Interviewer: What surface does the binder cover?

Designer: The target is a putative dioxygenase ferredoxin subunit from Gammaproteobacteria. The binder, a nanobody, lies across several strands and their adjoining loops, where hydrophobic side chains mix with charged ones, mostly acidic. All the structures and outcomes here are predicted, and none is measured.

Interviewer: The target sequence is: MTSSDWTAVARVGEIPDQQCLRCDIDDEPIAVYNLRGEYFAIEDRCSHDDGELADGWVENGCAVCPRHGARFDIRTGRVTAPPAYEDIHSFPLRVVGDVIEVYDDRD

The starting nanobody is: QVQLQESGGGLVQAGGSLRLSCTTSGFTDIYGALSWFRQAPGEEREFVGAIRLRDGSTDYADSVKGRFTISRDNAKNTFYLQMNSLKTEDTAVYYCAKSRSSINVRDENFVSYWGQGTQVTVSS

Backbone model:
């Protein structure tokens, strides 16, 4: 069941550039990335093998799965390189004051 | 459905010990922390301590450091607050909680789930 409200996940400054913070919303693991001071939230899941995407690294705005090299656009959740071929969910995110909030818009 | 249930509260003499338990069910979250907060009458709720789910590291409020210890039994889906050398100012309703953040463990804005609370009363 999705939340009816925005959920605090981090404060500005806590996530280093080109890195992510792992957290859970509504029992779903997500990763919140900092890309040059802009923040984005996607599933912490590689759609190829369901493993943790946050174990990998960031290249050119993409999260790289360390197991087989699948890539996902951090801003959109779109798959950008094999062996994954399905997008992962991208969550609405906002910054209110110094708090980063995510909304679980999944149904 | 996620549930957190505290137990083990009660009346104890100053200098004594008490162990609180929090049984967890219905969540598969592997990030963030399990934590204890407390609230005395007329006071704001305050952080007591936390244990992080991924690495087991702990954080404690200065007022309880050295006297309280958090531990976890994954097989029983239970975590504990061992309270030693209790003082009358430890009297409060104690809540277990699940925080979604392993960084902001002291901040209740990051708490996803709360227990209903258990009363601890320390008499002089």
């Amino acid at each position: 069941m999705t939340s009816s409200d925005w959920t605090a996940v981090a404060r500005v400054g806590e996530i280093p550039d080109q890195q992510c913070l792992r957290c859970d919303i509504d029992d779903e693991p997500i990763a919140v990335y900092n890309l040059r001071g802009e923040y984005f939230a996607i599933e912490d899941r590689c759609s190829h093998d369901d493993g943790e995407l946050a174990d990998g690294w960031v290249e050119n705005g993409c999260a790289v799965c360390p197991r087989h090299g699948a890539r996902f656009d951090i801003r959109t959740g779109r798959v950008t390189a094999p062996p994954a071929y399905e997008d992962i969910h991208s969550f609405p995110l906002r910054v209110v004051g110094d708090v980063i909030e995510v909304y679980d818009d999944r149904d | 459905q996620v549930q957190l249930q505290e137990s083990g509260g009660g009346l104890v003499q100053a200098g004594g010990s008490l162990r609180l338990s929090c049984t967890t069910s219905g969540f598969t979250d592997i990030y963030g922390a399990l934590s204890w907060f407390r609230q005395a009458p007329g006071e704001e709720r305050e952080f007591v301590g936390a244990i992080r789910l991924r690495d087991g590291s702990t954080d404690y409020a200065d007022s309880v450091k050295g006297r309280f210890t958090i531990s976890r039994d994954n097989a029983k889906n239970t975590f504990y607050l061992q309270m030693n050398s209790l003082k009358t100012e430890d009297t409060a309703v104690y809540y277990c909680a699940k925080s979604r953040s392993s960084i902001n463990v002291r901040d209740e804005n990051f708490v996803s789930y709360w227990g209903q609370g258990t009363q601890v009363t320390v008499s002089s």

Numbering runs sequentially along each chain, without an antibody scheme. Each mutant is built on and compared with the reference, the best design so far. How does F110Y fare?

Designer: It ranks far lower. The binder's Phe110, in CDR3, rests on the target's Ala8, Val9 and Ala10. An added hydroxyl may suit that nonpolar patch poorly, but the mutant has no reliable pose to confirm it.

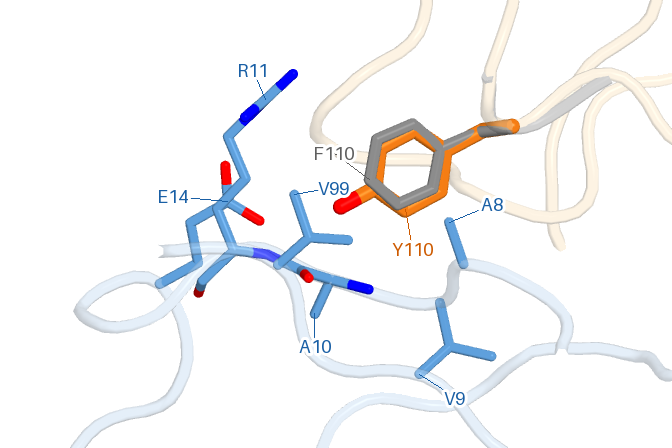
F110Y overlaid on the reference pose, with the old side chain gray, the new one orange, and target residues including Ala8, Val9 and Ala10 blue. These views use one predicted model apiece and draw its polar contacts as dashes; the text goes by what most predictions agree on, which may be fewer bonds.

Interviewer: What about N104Y, also in CDR3?

Designer: It ranks lower. The binder's Asn104 hydrogen-bonds to the target's Glu14, and a bulky ring may be unable to do likewise. The mutant's placement is uncertain.

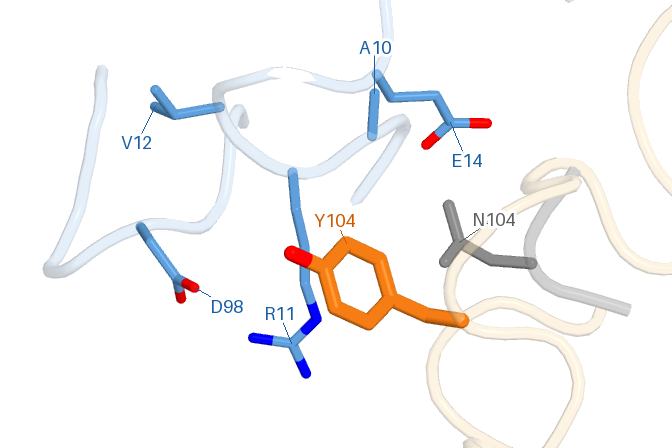
N104Y with target residues Arg11, Val12 and Glu14.

Interviewer: And G26R+F110Y?

Designer: The pair is predicted to destabilize the complex greatly, leaving no trustworthy pose. Gly26, in CDR1, only grazes the target's Asp27. Since F110Y alone ranks far lower, the arginine's effect is unclear.

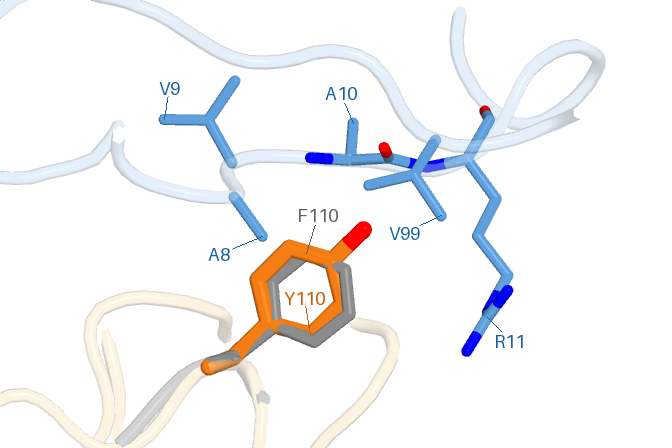
F110Y overlaid on the reference pose, with target residues Ala8 through Arg11.

Interviewer: What does D29S do in CDR1?

Designer: It ranks far higher and becomes the reference. The binder's Asp29 sits close to the target's Asp24 and Asp27, all negatively charged. Serine instead hydrogen-bonds to Asp24, while its backbone bonds to Asp27. Trading repulsion for hydrogen bonds probably explains the gain.

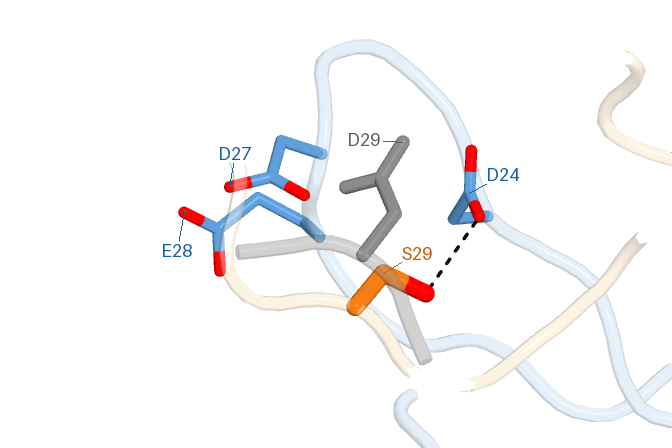
D29S with target residues Asp24, Asp27 and Glu28.

Interviewer: How does I103R+F110V compare?

Designer: It ranks far lower, and its binding geometry is unresolved. Ile103, in CDR3, lies against the target's Glu14 and Leu21, while Phe110 covers the target strand from Ala8 to Arg11. Charging one hydrophobic side chain and shrinking the other could each spoil the packing.

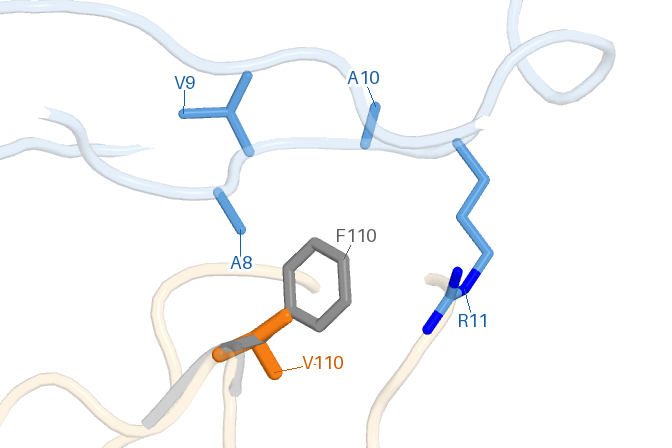
F110V overlaid on the reference pose, with target residues Ala8 through Arg11.

Interviewer: And F110M?

Designer: This mutant ranks lower. Methionine still meets the target's Ala8, Val9 and Ala10 but loses Arg11. A flexible chain seems to cover this strand less well than a flat ring.

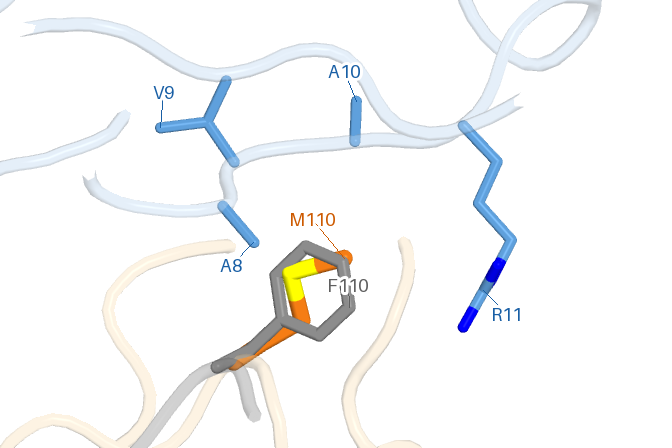
F110M with target residues Ala8 through Arg11.

Interviewer: What happens with R100N in CDR3?

Designer: It is predicted to stabilize the complex and is carried forward. Arginine lies against the target's Thr7, Val9 and Asp24 and hydrogen-bonds to the Ala8 backbone. Asparagine keeps the Thr7 and Ala8 contacts, and its backbone now bonds to that of Asp24. The binder's Ile103 also reaches the target's Ala10, so the shorter residue may let the loop settle closer.

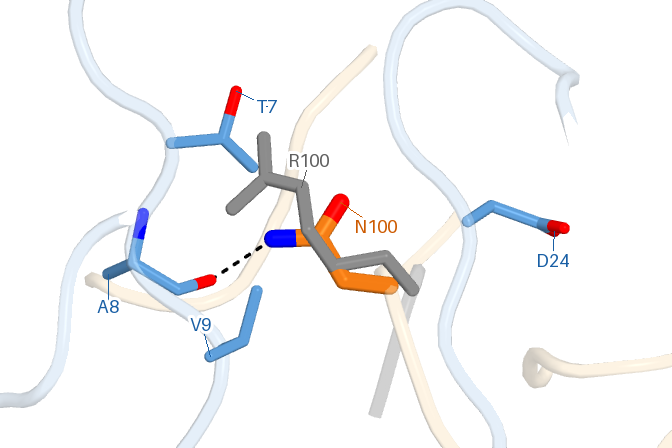
R100N with target residues Thr7, Ala8, Val9 and Asp24.

Interviewer: What about T28R in CDR1?

Designer: It ranks lower. The binder's Thr28 makes a backbone hydrogen bond to the target's Asp27, whereas arginine hardly reaches that residue despite their opposite charges. CDR3 also loses packing against the target's Ala10, Leu21 and Cys23.

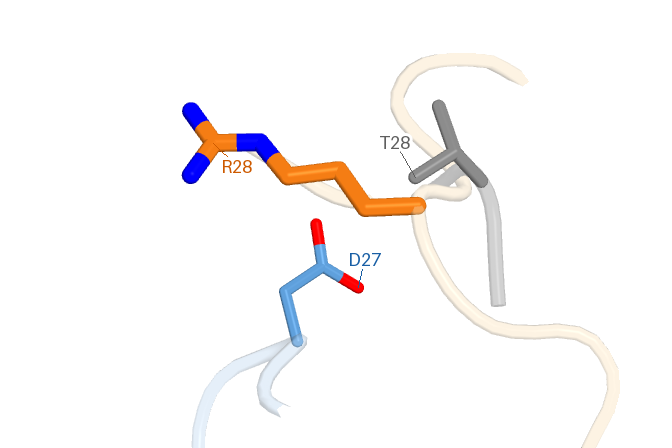
T28R with the target's Asp27.

Interviewer: And Y31R+N100F?

Designer: A large destabilization is predicted, with no dependable pose. Tyr31, in CDR1, nestles among the target's Arg22, Cys23, Pro29, Asp44 and Glu52 and hydrogen-bonds to Asp44. Disturbing that site or the hydrogen bonds of the binder's Asn100 could be responsible.

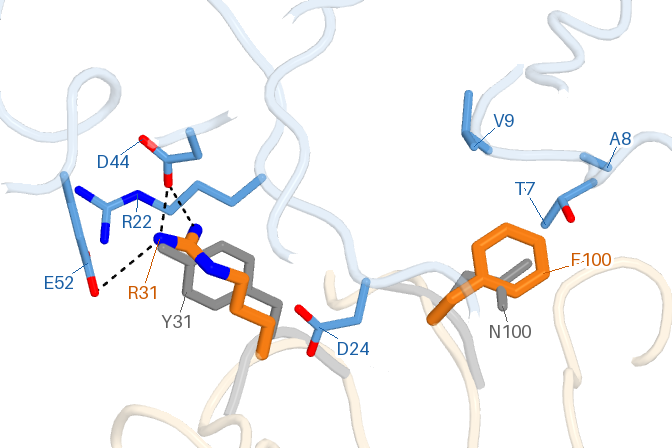
Y31R+N100F with target residues including Thr7, Ala8, Arg22, Asp24 and Asp44.

Interviewer: Where does Y31E+R54D land?

Designer: It ranks below the reference. Glutamate keeps some packing but puts a negative charge beside the target's Asp44, where tyrosine offers a hydrogen bond. In CDR2, Arg54 forms salt bridges with the target's Glu52 and Asp55, while aspartate finds no lasting partner. Either acid may be unwelcome on this acidic surface.

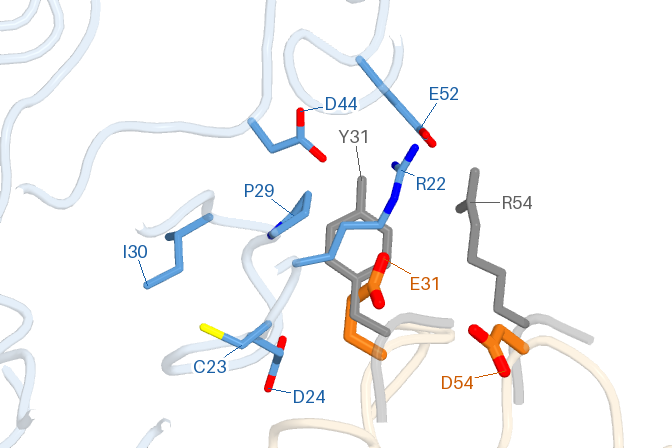
Y31E+R54D with target residues including Arg22, Asp44 and Glu52.

Interviewer: And Y31H?

Designer: The ranking is essentially unchanged. Histidine keeps the hydrogen bond to the target's Asp44 and the packing with Arg22, Cys23 and Pro29, although neighboring CDR1 residues lose contact with the target's Asp27. Another hydrogen-bonding ring apparently serves here. The reference keeps tyrosine.

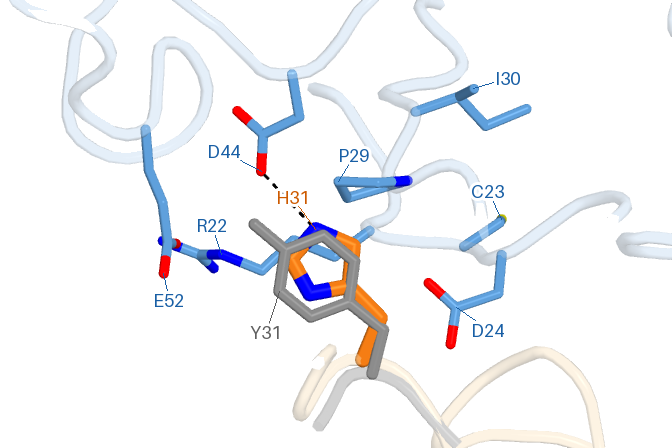
Y31H with target residues including Arg22, Cys23, Pro29 and Asp44.

Interviewer: What does S29V+S101V do?

Designer: It ranks higher, and both mutations enter the reference. The binder's Val29 gives up serine's hydrogen bond to the target's Asp24 but fits against Asp24, Asp27, Glu28 and Pro29, keeping the backbone bond to Asp27. In CDR3, Val101 adds the target's Val9 to serine's contacts with Leu21 and Cys23. Broader packing is a likely reason, though this mutant cannot apportion the credit.

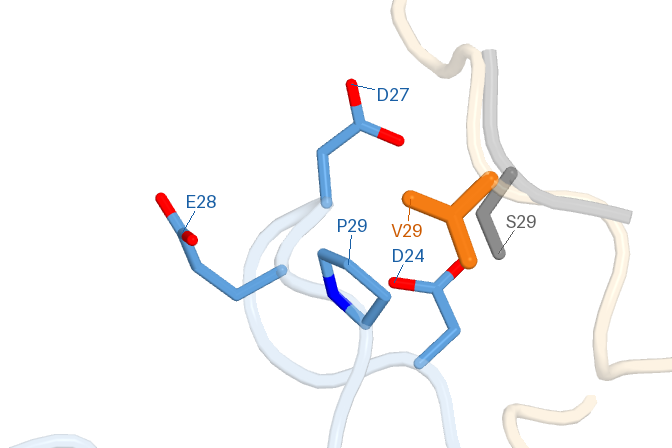
S29V with target residues Asp24, Asp27, Glu28 and Pro29.

Interviewer: How about V29A?

Designer: It is predicted to destabilize the complex. Alanine retains the target's Asp24 and Asp27 but falls short of Glu28 and Pro29, suggesting that valine's extra reach matters.

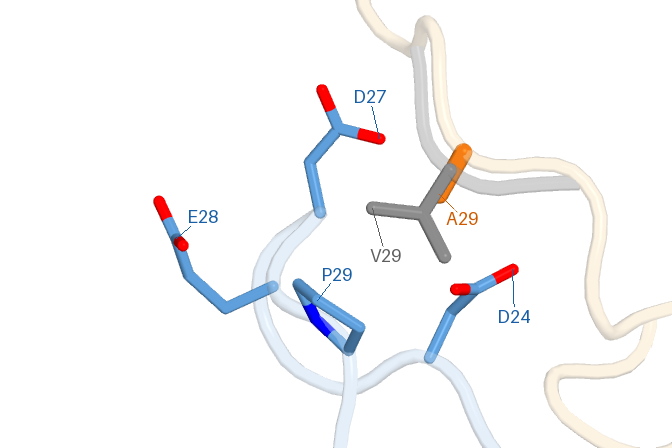
V29A with target residues Asp24, Asp27, Glu28 and Pro29.

Interviewer: And V101N?

Designer: It ranks about level, so valine stays. Asparagine still touches the target's Leu21 and exchanges packing with Val9 and Cys23 for a hydrogen bond to the Val9 backbone. The gains and losses may roughly cancel.

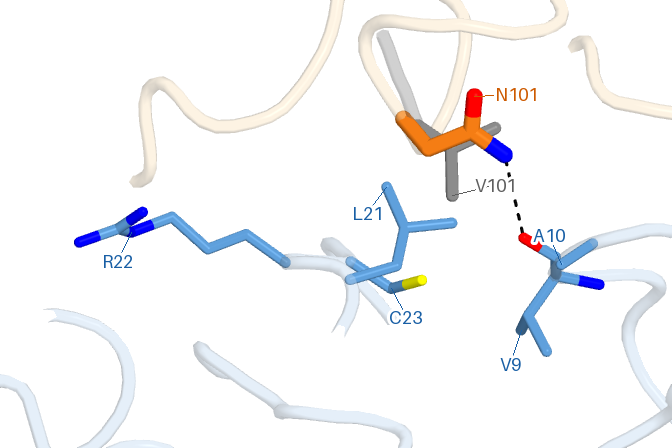
V101N with target residues including Val9, Leu21 and Cys23.

Interviewer: What happens with F27D in CDR1?

Designer: It ranks far lower. The binder's Phe27 only brushes the target's Asp27, but aspartate brings a like charge up against it. The binder's Thr28 and Val29 lose their hydrogen bonds to that residue, and new backbone bonds form with the target's Asp24. Repulsion plausibly shifts the loop, and losing the ring may also alter its shape.

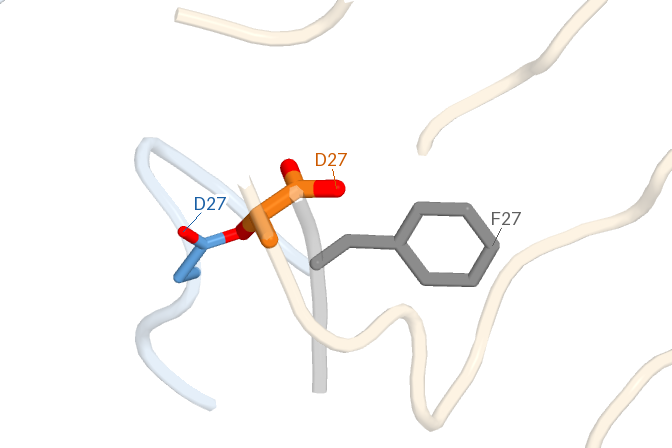
F27D with the target's Asp27.

Interviewer: How does V101T compare?

Designer: It makes little difference, and the reference stands. Threonine is shaped like valine and meets the same target residues, Val9, Leu21 and Cys23. This position appears to tolerate some polarity.

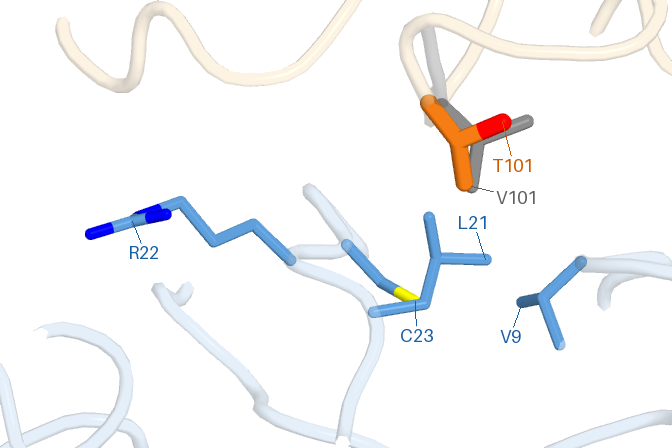
V101T with target residues Val9, Leu21, Arg22 and Cys23.

Interviewer: And F27Y+F110V?

Designer: That pair ranks far lower and cannot be placed with confidence. The binder's Phe27 has little target contact, whereas Phe110 spans the target's Ala8 to Arg11. Losing that ring is the likelier cause, given the other Phe110 mutants, but neither mutation appears alone.

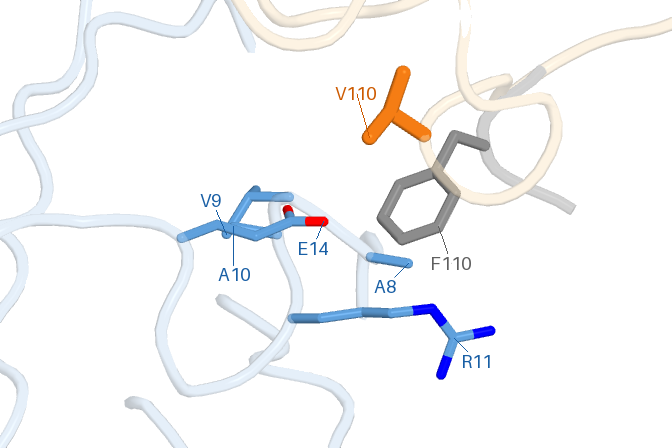
F110V with target residues Ala8 through Arg11 and Glu14.

Interviewer: What about I103K?

Designer: It is predicted to destabilize the complex severely. Isoleucine sits against the target's Ala10, Glu14 and Leu21. Lysine could in principle pair with Glu14, but the site seems to need nonpolar packing more. No convincing pose emerges to check this.

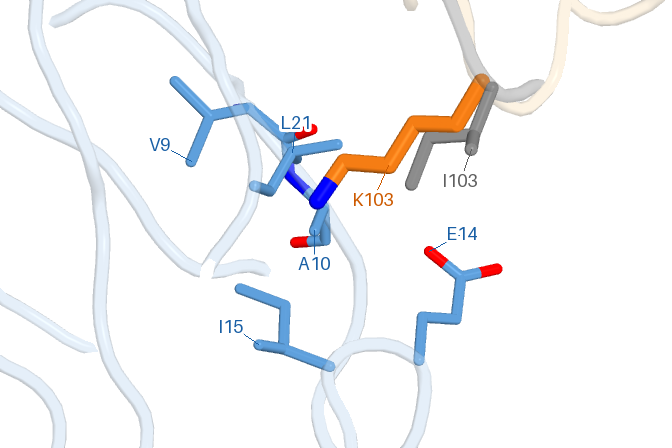
I103K overlaid on the reference pose, with target residues including Ala10, Glu14 and Leu21.

Interviewer: And S112D in CDR3?

Designer: It ranks about the same and is not kept. Serine and aspartate both merely skim the target's Thr7, so there is probably little to gain or lose.

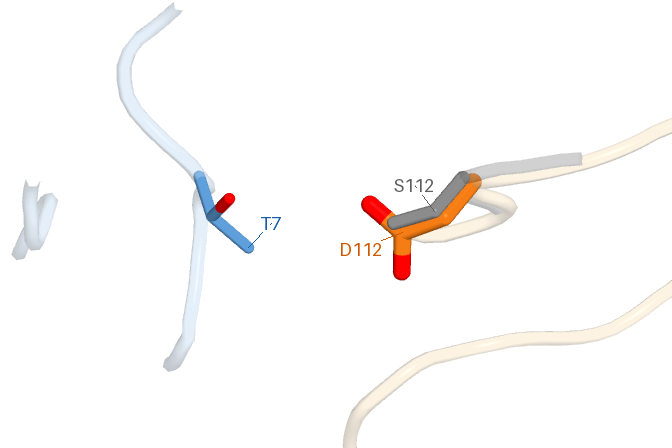
S112D with the target's Thr7.

Interviewer: Which design ranks highest overall?

Designer: The one carrying D29V+R100N+S101V relative to the start. It ranks far above the starting nanobody, and its interface is confidently predicted.

Its sequence is: QVQLQESGGGLVQAGGSLRLSCTTSGFTVIYGALSWFRQAPGEEREFVGAIRLRDGSTDYADSVKGRFTISRDNAKNTFYLQMNSLKTEDTAVYYCAKSNVSINVRDENFVSYWGQGTQVTVSS

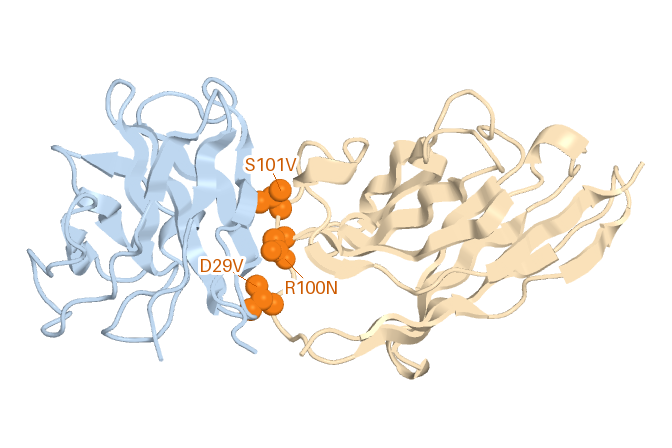
The final complex, with the target pale blue, the binder pale orange, and the side chains changed by D29V+R100N+S101V as orange spheres.

Interviewer: So what does this target want from a binder?

Designer: In CDR3, the predictions favor hydrophobic cover for the target's strands, with Phe110 over Ala8 to Arg11 and Ile103 against Ala10 and Leu21. They prefer asparagine to arginine at binder position 100, where it pairs with the backbone of the target's Asp24, and to tyrosine at 104, beside the target's Glu14. Position 101 accepts valine, threonine or asparagine.

In CDR1, they favor an uncharged residue at 29, with valine ahead of alanine, and a ring at 31, tyrosine or histidine, that hydrogen-bonds to the target's Asp44. The binder's Thr28 holds the target's Asp27. Modelled salt bridges link the binder's Arg54 to Glu52 and Asp55, its Lys98 to Asp24, and its Asp107 to Arg11, though no mutant isolates their value.

The predictions disfavor acids at binder positions 27 and 29, arginine at 28, positive charge at 103, and even conservative replacements for Phe110. On this acidic surface, they reward removing repulsion and fitting neutral side chains closely over simply adding positive charge.